The starting design is a 125-residue nanobody that sits against thioredoxin 1 from Sphingobacterium, mostly on surface loops, and reaches it with all three CDRs.

Target: MIFLDQKSDKPRFMQFTAAWCGPCRVLNPIVDNIKSQKPAEVDFMRIDVDTQSDIAEEFNIRGVPTIILLDKDGKISWRHTGLASEKEIINQIDSLL

Starting nanobody: QVQLVESGGGSVQAGGSLRLSCAASGTISFIYLVGWFRQAPGKEREGVAALFVGRGETYYADSVKGRFTVSLDNAKNTVYLQMNSLKPEDTALYYCAATTDYRRRGLNPGDYDYWGQGTQVTVSA

A model of the two together, with the target as the first chain:
């Protein structure tokens, strides 16, 4: 496992996306804005399911966009497929800080 | 949950045309692959044509290539099957099917999770 069940200094926010995914284009700026507000508190990563398929397979990603939020022990605290609001994402991140 | 409703079936003379519609409702933002299947009496269900939403990739059975075209109207959440140069052997119950797994491709019915109830197409000689 690259990420799942692996300890980390920070929670990890994993955003699964694809070039052909229309809703992903809507989610990207929402996540970028959150990242600018919380750059030291969470490790943000954007994963393309076509070019990084091994990581997508680790989490059994079947749809995009998908958000996986990992706590410091590498356990999934939040799994969400589809769009999410800035407020909802921040609430989930804050629950781990 | 996804619901699929086919329409546009009917009777036509050989050489004629029909356009089938598949209207999708429910949690449709996660539909990646939509396919058309058909089943004639006494035969197994077979893949006809499919479309990967977003990528635009299409798949056709050899028996319908050049005659059938699958397309999408995003505004109506509707996939169409334009059937031209129809033959008596195209007579069948036509089903729309969909999957919510972006990894699936092609015309294997086992890869499709949601199915409509079917619309009859009858082509007379």

Numbering runs sequentially along each chain. All structures and binding outcomes here are computed, and none has been tested experimentally.

The binder's Tyr32 (CDR1), Phe52 and Arg55 (CDR2) and Tyr102 (CDR3) gather around the target's Trp20. Tyr32 also meets Gly63 and hydrogen-bonds to the Val64 backbone, while Arg55 forms a salt bridge with Asp50. Tyr102 lies along Val49, Ile61, Arg62 and Gly63, pairing backbone to backbone with Arg62. The binder's Asp101 and Arg103 flank that target arginine, and its Phe30 rests on Thr81 and Gly82. Each variant is compared with the baseline, the best design up to that point.

The first variant combines S29D in CDR1 with T100S and R104K in CDR3, and predicted binding stays about the same. Positions 29 and 104 make no lasting contact before or after, and 100 only grazes the target's Arg62. The baseline stays.

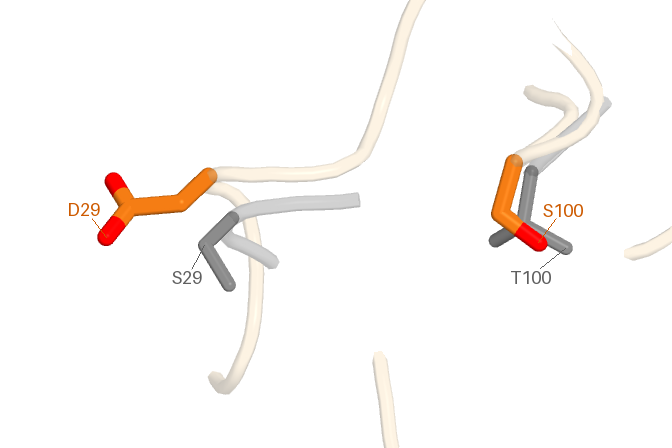
T100S and S29D, with old side chains gray and new ones orange; target residues, blue in these views, are too distant to appear. In every panel, a dashed line is a polar contact in that particular model; the description keeps to bonds found in a majority of the models.

Y32V with R103F is predicted to impair binding severely, and the complex can no longer be modelled reliably. Valine lacks the tyrosine's ring and hydroxyl for Trp20 and the Val64 backbone. Phenylalanine removes a like charge beside Arg62, but any benefit is hidden.

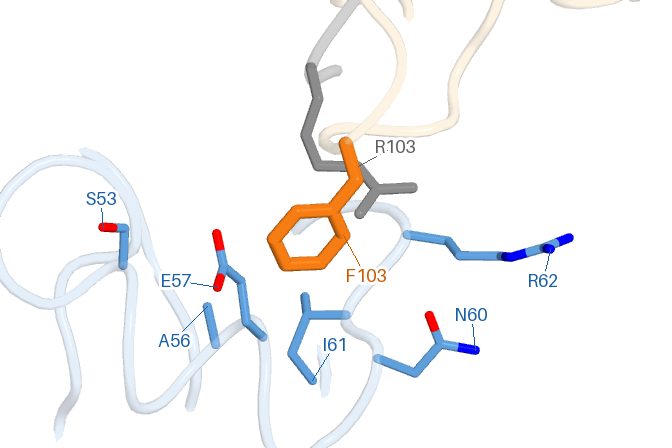
R103F near the target's Asn60, Ile61 and Arg62.

Pairing F52Y with D101N also brings a large predicted loss, with no dependable placement. These modest substitutions add a hydroxyl beside Trp20 and remove a negative charge beside Arg62. Either could be responsible.

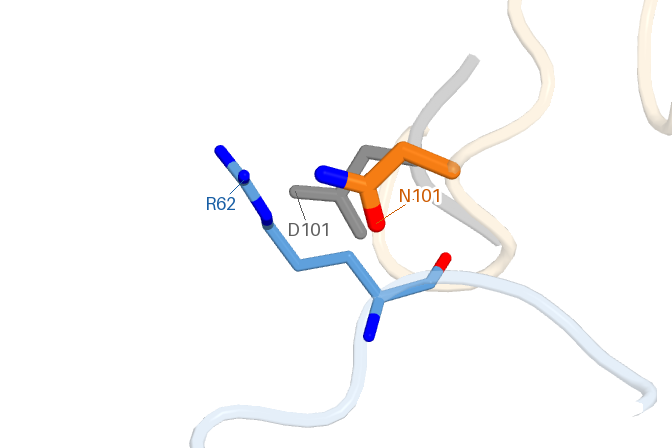
D101N beside the target's Arg62.

F52Q and R55F together are predicted to impair binding sharply. Both original CDR2 side chains lean on Trp20, and phenylalanine cannot keep the salt bridge to Asp50. The resulting pose is too uncertain to interpret.

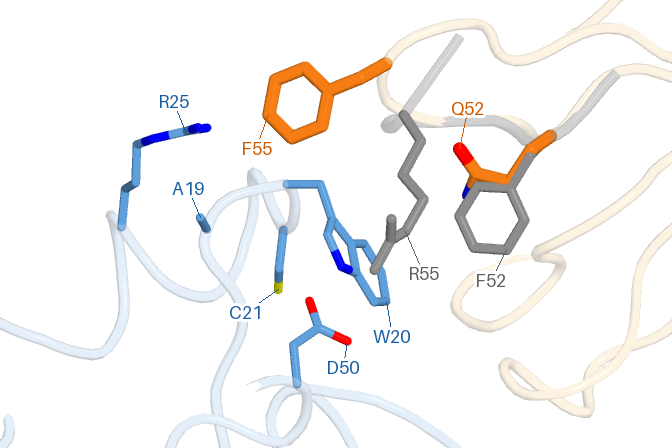
R55F and F52Q laid onto the earlier pose, near the target's Trp20 and Asp50.

F30L with T100S is predicted to improve binding, and becomes the baseline. Leu30 keeps the contact with Thr81 while easing away from Gly82, and Ser100 still just brushes Arg62. Since T100S appeared in the neutral first variant, leucine is the likelier contributor, perhaps fitting this strand better than a flat ring.

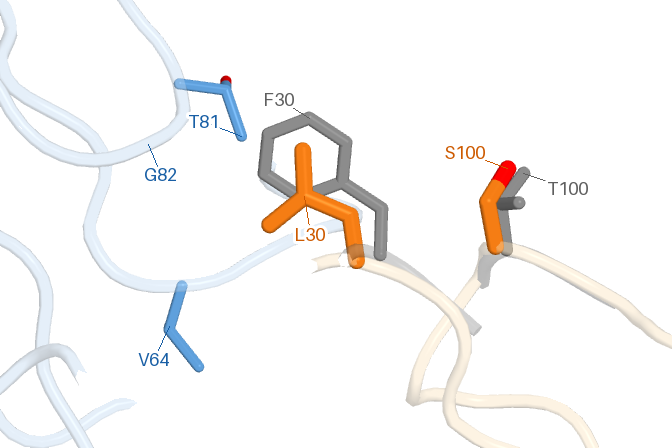
F30L and T100S, with the target's Val64, Thr81 and Gly82.

With Y32N, F52P and Y102L, predicted binding falls steeply and no reliable pose emerges. Three aromatic rings leave Trp20 at once, probably stripping away much of its cover, though their shares cannot be separated.

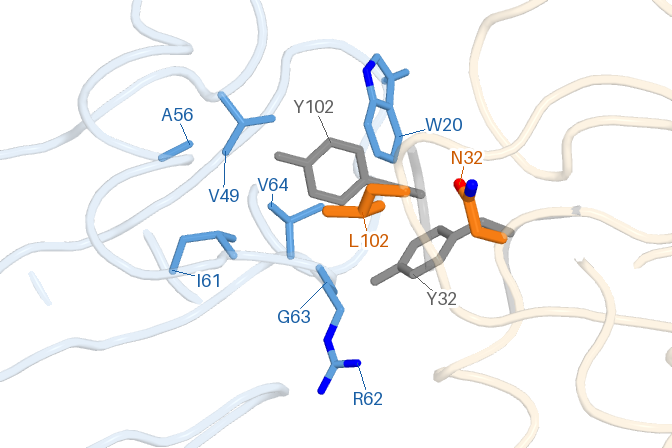
Y102L and Y32N laid onto the earlier pose, near the target's Trp20 and Ile61 to Val64.

L30A plus F52R is predicted to impair binding. Ala30 falls short of Thr81, and Arg52 does not take over the phenylalanine's contact with Trp20. A new hydrogen bond from the binder's Arg103 to Asn60 apparently fails to compensate.

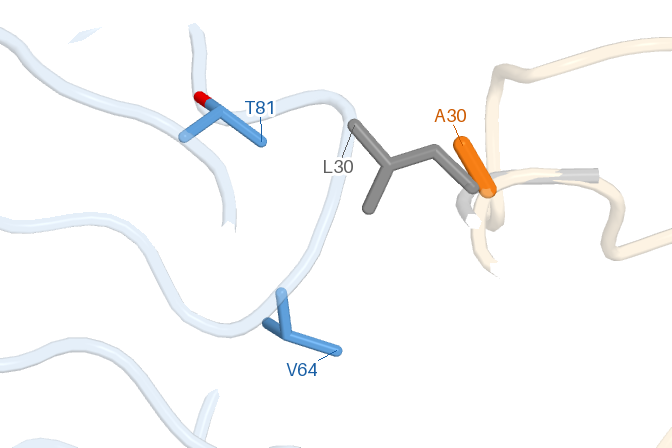
L30A near the target's Val64 and Thr81.

L30D, again with F52R, likewise weakens predicted binding. The same contacts disappear, along with the salt bridge from Arg55 to Asp50. A short, charged aspartate seems a poor replacement for leucine against Thr81, but the shared F52R clouds the comparison.

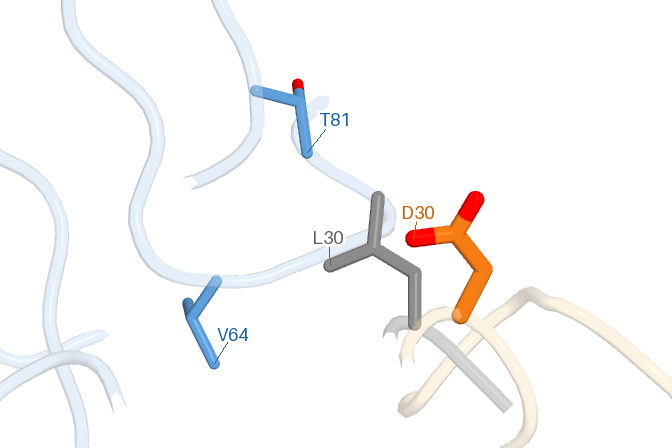
L30D near the target's Val64 and Thr81.

Combining L30T and Y102F lowers predicted binding too. Phe102 preserves the tyrosine's contacts, backbone hydrogen bond included, and adds Val64, while Arg103 gains the bond to Asn60. Thr30 loses Thr81, which is the visible cost, although the missing tyrosine hydroxyl may also matter.

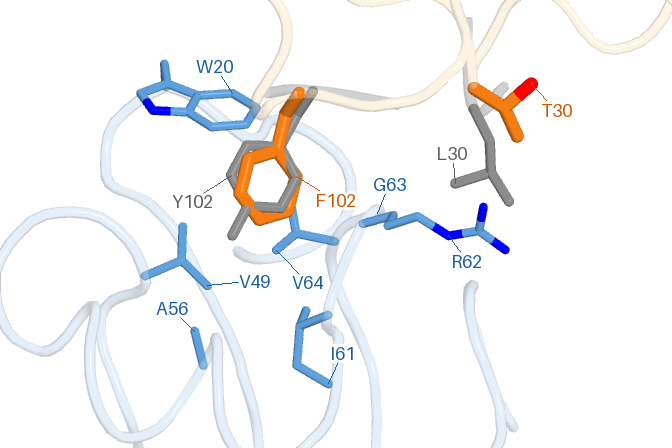
Y102F and L30T, with the target's Trp20, Val49 and Ile61 to Val64.

Y32V with R55S is predicted to impair binding greatly, leaving the nanobody's position uncertain. Both side chains shrink beside Trp20, and neither replacement is suited to keeping the polar link to Val64 or Asp50.

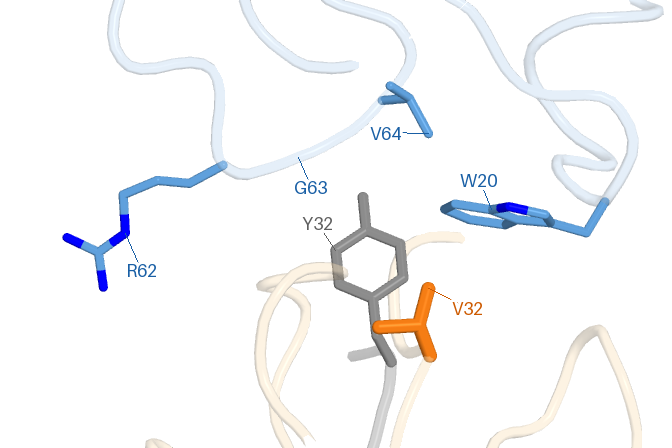
Y32V among the target's Trp20, Arg62, Gly63 and Val64.

Y32V with G54R produces another large predicted drop, without a trustworthy pose. Gly54 in CDR2 only skims Trp20, so arginine might crowd it. Still, Y32V has now fared badly with three different partners, which casts suspicion on losing the tyrosine.

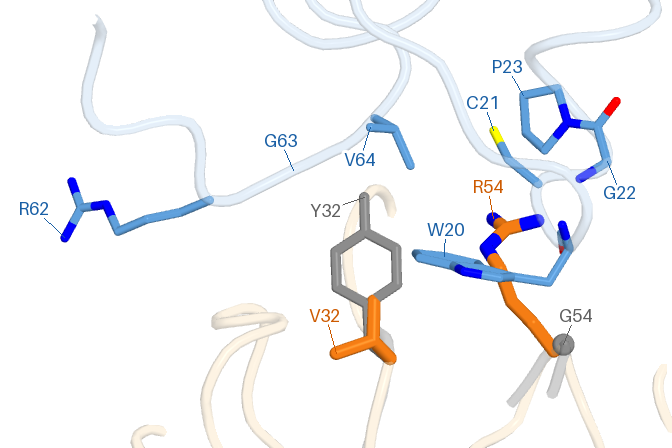
Y32V and G54R laid onto the earlier pose, near the target's Trp20, Pro23 and Val64.

S29D together with F52T is predicted to improve binding, and both changes carry forward. Asp29 now rests against Pro23 in a target helix, a contact it did not make in the first variant. Thr52 gives up Trp20, and Arg55 loses its salt bridge, so neither interaction appears essential. The new contact may help, but hardly explains the whole result.

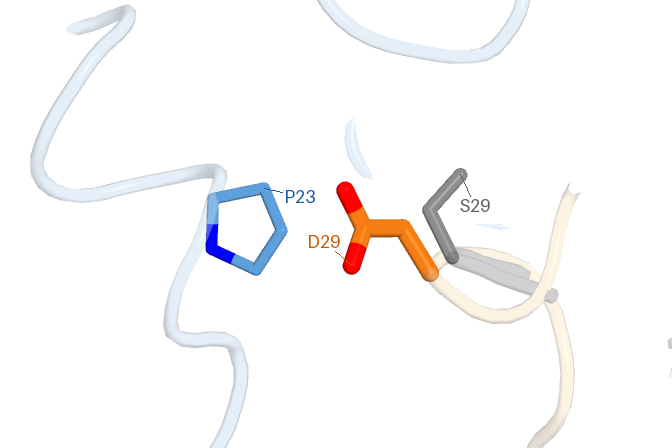
S29D beside the target's Pro23.

For L30M with R103F, the prediction is far weaker binding and no credible placement. In this baseline Leu30 lightly contacts Val64, Thr81 and Gly82, while Arg103 lies against Arg62 and hydrogen-bonds to Asn60. Phenylalanine cannot make that bond, and its second poor showing suggests it suits this polar edge badly.

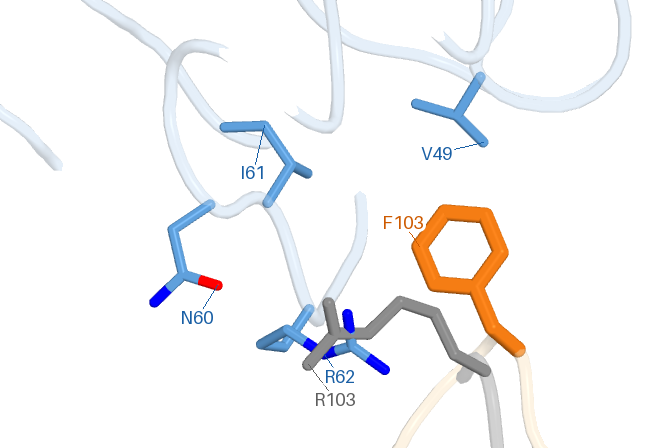
R103F near the target's Val49, Asn60, Ile61 and Arg62.

D101W and Y102L are predicted to impair binding heavily, again leaving the pose unresolved. Tryptophan puts bulk where a carboxylate complemented Arg62, and leucine probably cannot fill the tyrosine's broad space between Trp20 and Ile61.

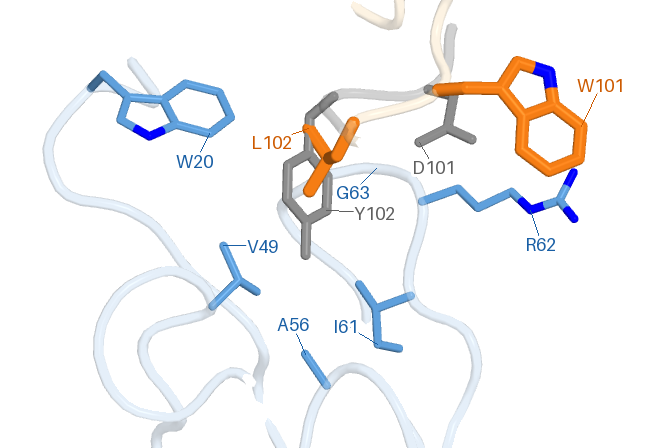
Y102L and D101W laid onto the earlier pose, near the target's Trp20, Ile61 and Arg62.

G54V with Y102F reduces predicted binding. Phe102 retains the tyrosine's contacts, and Val54 now presses on Trp20, but the binder's Arg55 loses its hold there. Valine may displace its neighbour or strain a turn suited to glycine, and Y102F may contribute as well.

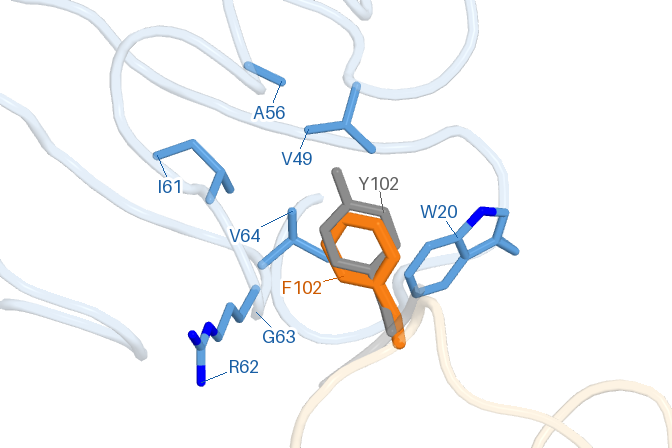
Y102F with the target's Trp20, Val49 and Ile61 to Val64.

Y32L with Y102F is predicted to impair binding drastically, and the model cannot settle on a placement. Both earlier Phe102 variants stayed docked, so Y32L is the stronger suspect. Leucine is hydrophobic, but its side chain cannot hydrogen-bond to Val64.

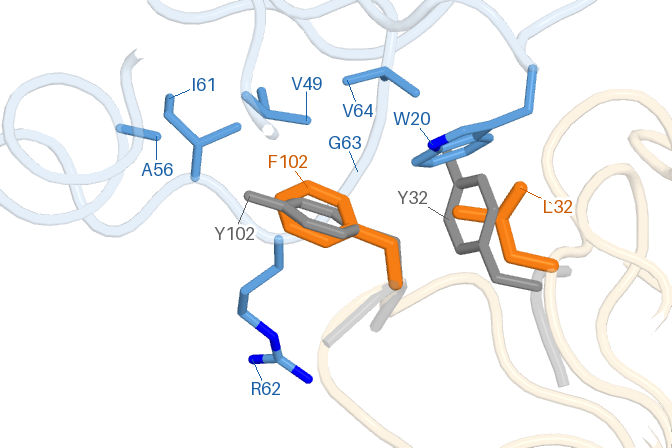
Y102F and Y32L around the target's Trp20, Gly63 and Val64.

T52R, with R105K and N108G in CDR3, is predicted to improve binding and gives a new baseline. None of these positions holds a lasting target contact before or after, so the contacts do not explain the gain. Arg52 is evidently tolerated here, hinting that position 30 contributed to the earlier losses with F52R.

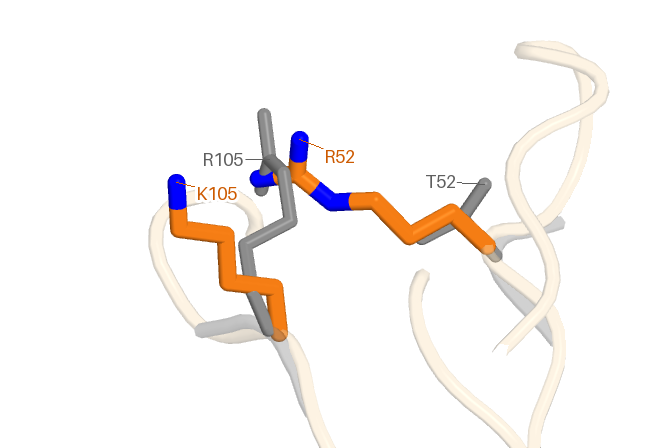
T52R and R105K, with no target residue close enough to be drawn.

D29T with L30P causes a large predicted loss. The nanobody still docks, but CDR1 lets go of both Pro23 and Thr81. Proline's restricted backbone may reshape the loop, in addition to removing the leucine's reach.

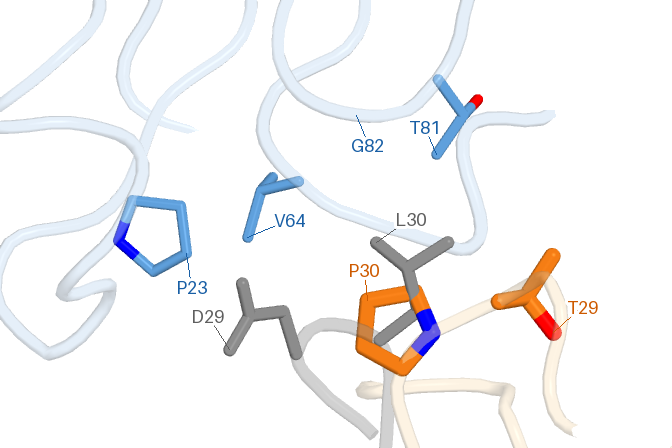
L30P and D29T near the target's Pro23, Val64, Thr81 and Gly82.

Y102R with R103T is predicted to impair binding profoundly, with no reliable pose. Threonine removes one positive charge near the target's Arg62, but Arg102 introduces another, replacing a ring that lay among the largely nonpolar Trp20, Val49 and Ile61.

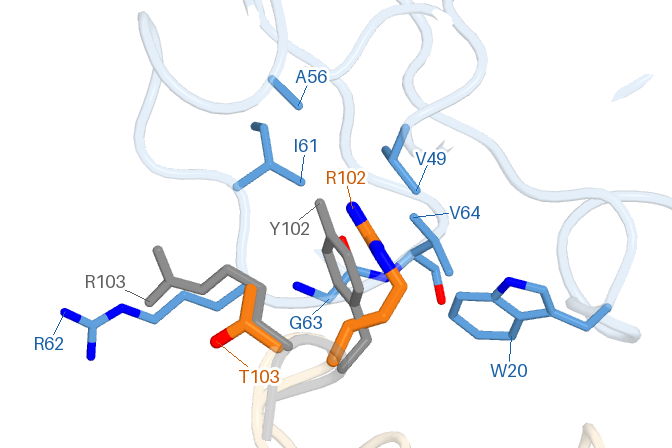
Y102R and R103T laid onto the earlier pose, near the target's Trp20, Val49, Ile61 and Arg62.

The best design overall carries S29D, F30L, F52R, T100S, R105K and N108G. Its interface is modelled with confidence, and it is predicted to bind far better than the start.

Final nanobody: QVQLVESGGGSVQAGGSLRLSCAASGTIDLIYLVGWFRQAPGKEREGVAALRVGRGETYYADSVKGRFTVSLDNAKNTVYLQMNSLKPEDTALYYCAATSDYRRKGLGPGDYDYWGQGTQVTVSA

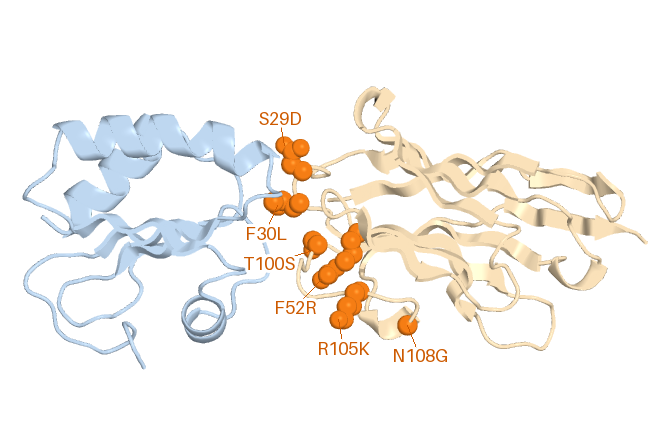
The whole final complex, target pale blue and binder pale orange, with side chains that differ from the start as orange spheres.

For this target, the predictions favor two binder tyrosines around Trp20: Tyr32, reaching the Val64 backbone, and Tyr102, lying along Val49 and Ile61 to Gly63 with a backbone bond to Arg62. Phenylalanine at 102 can preserve the contacts but never appears in an improved variant. The preferred rim has leucine at 30 against Thr81, aspartate at 29 by Pro23, and Arg55 on Trp20 with glycine before it. Asp101 and Arg103 are best kept beside the target's Arg62, despite the latter's like charge. Position 52 need not touch the target, and the Asp50 salt bridge is dispensable.

The predictions argue against nonaromatic residues at 32 or 102, short side chains or proline at 30, and added bulk at 54 or 101. Because every variant combines changes, these preferences are inferences, firmest where the same pattern recurs with different partners.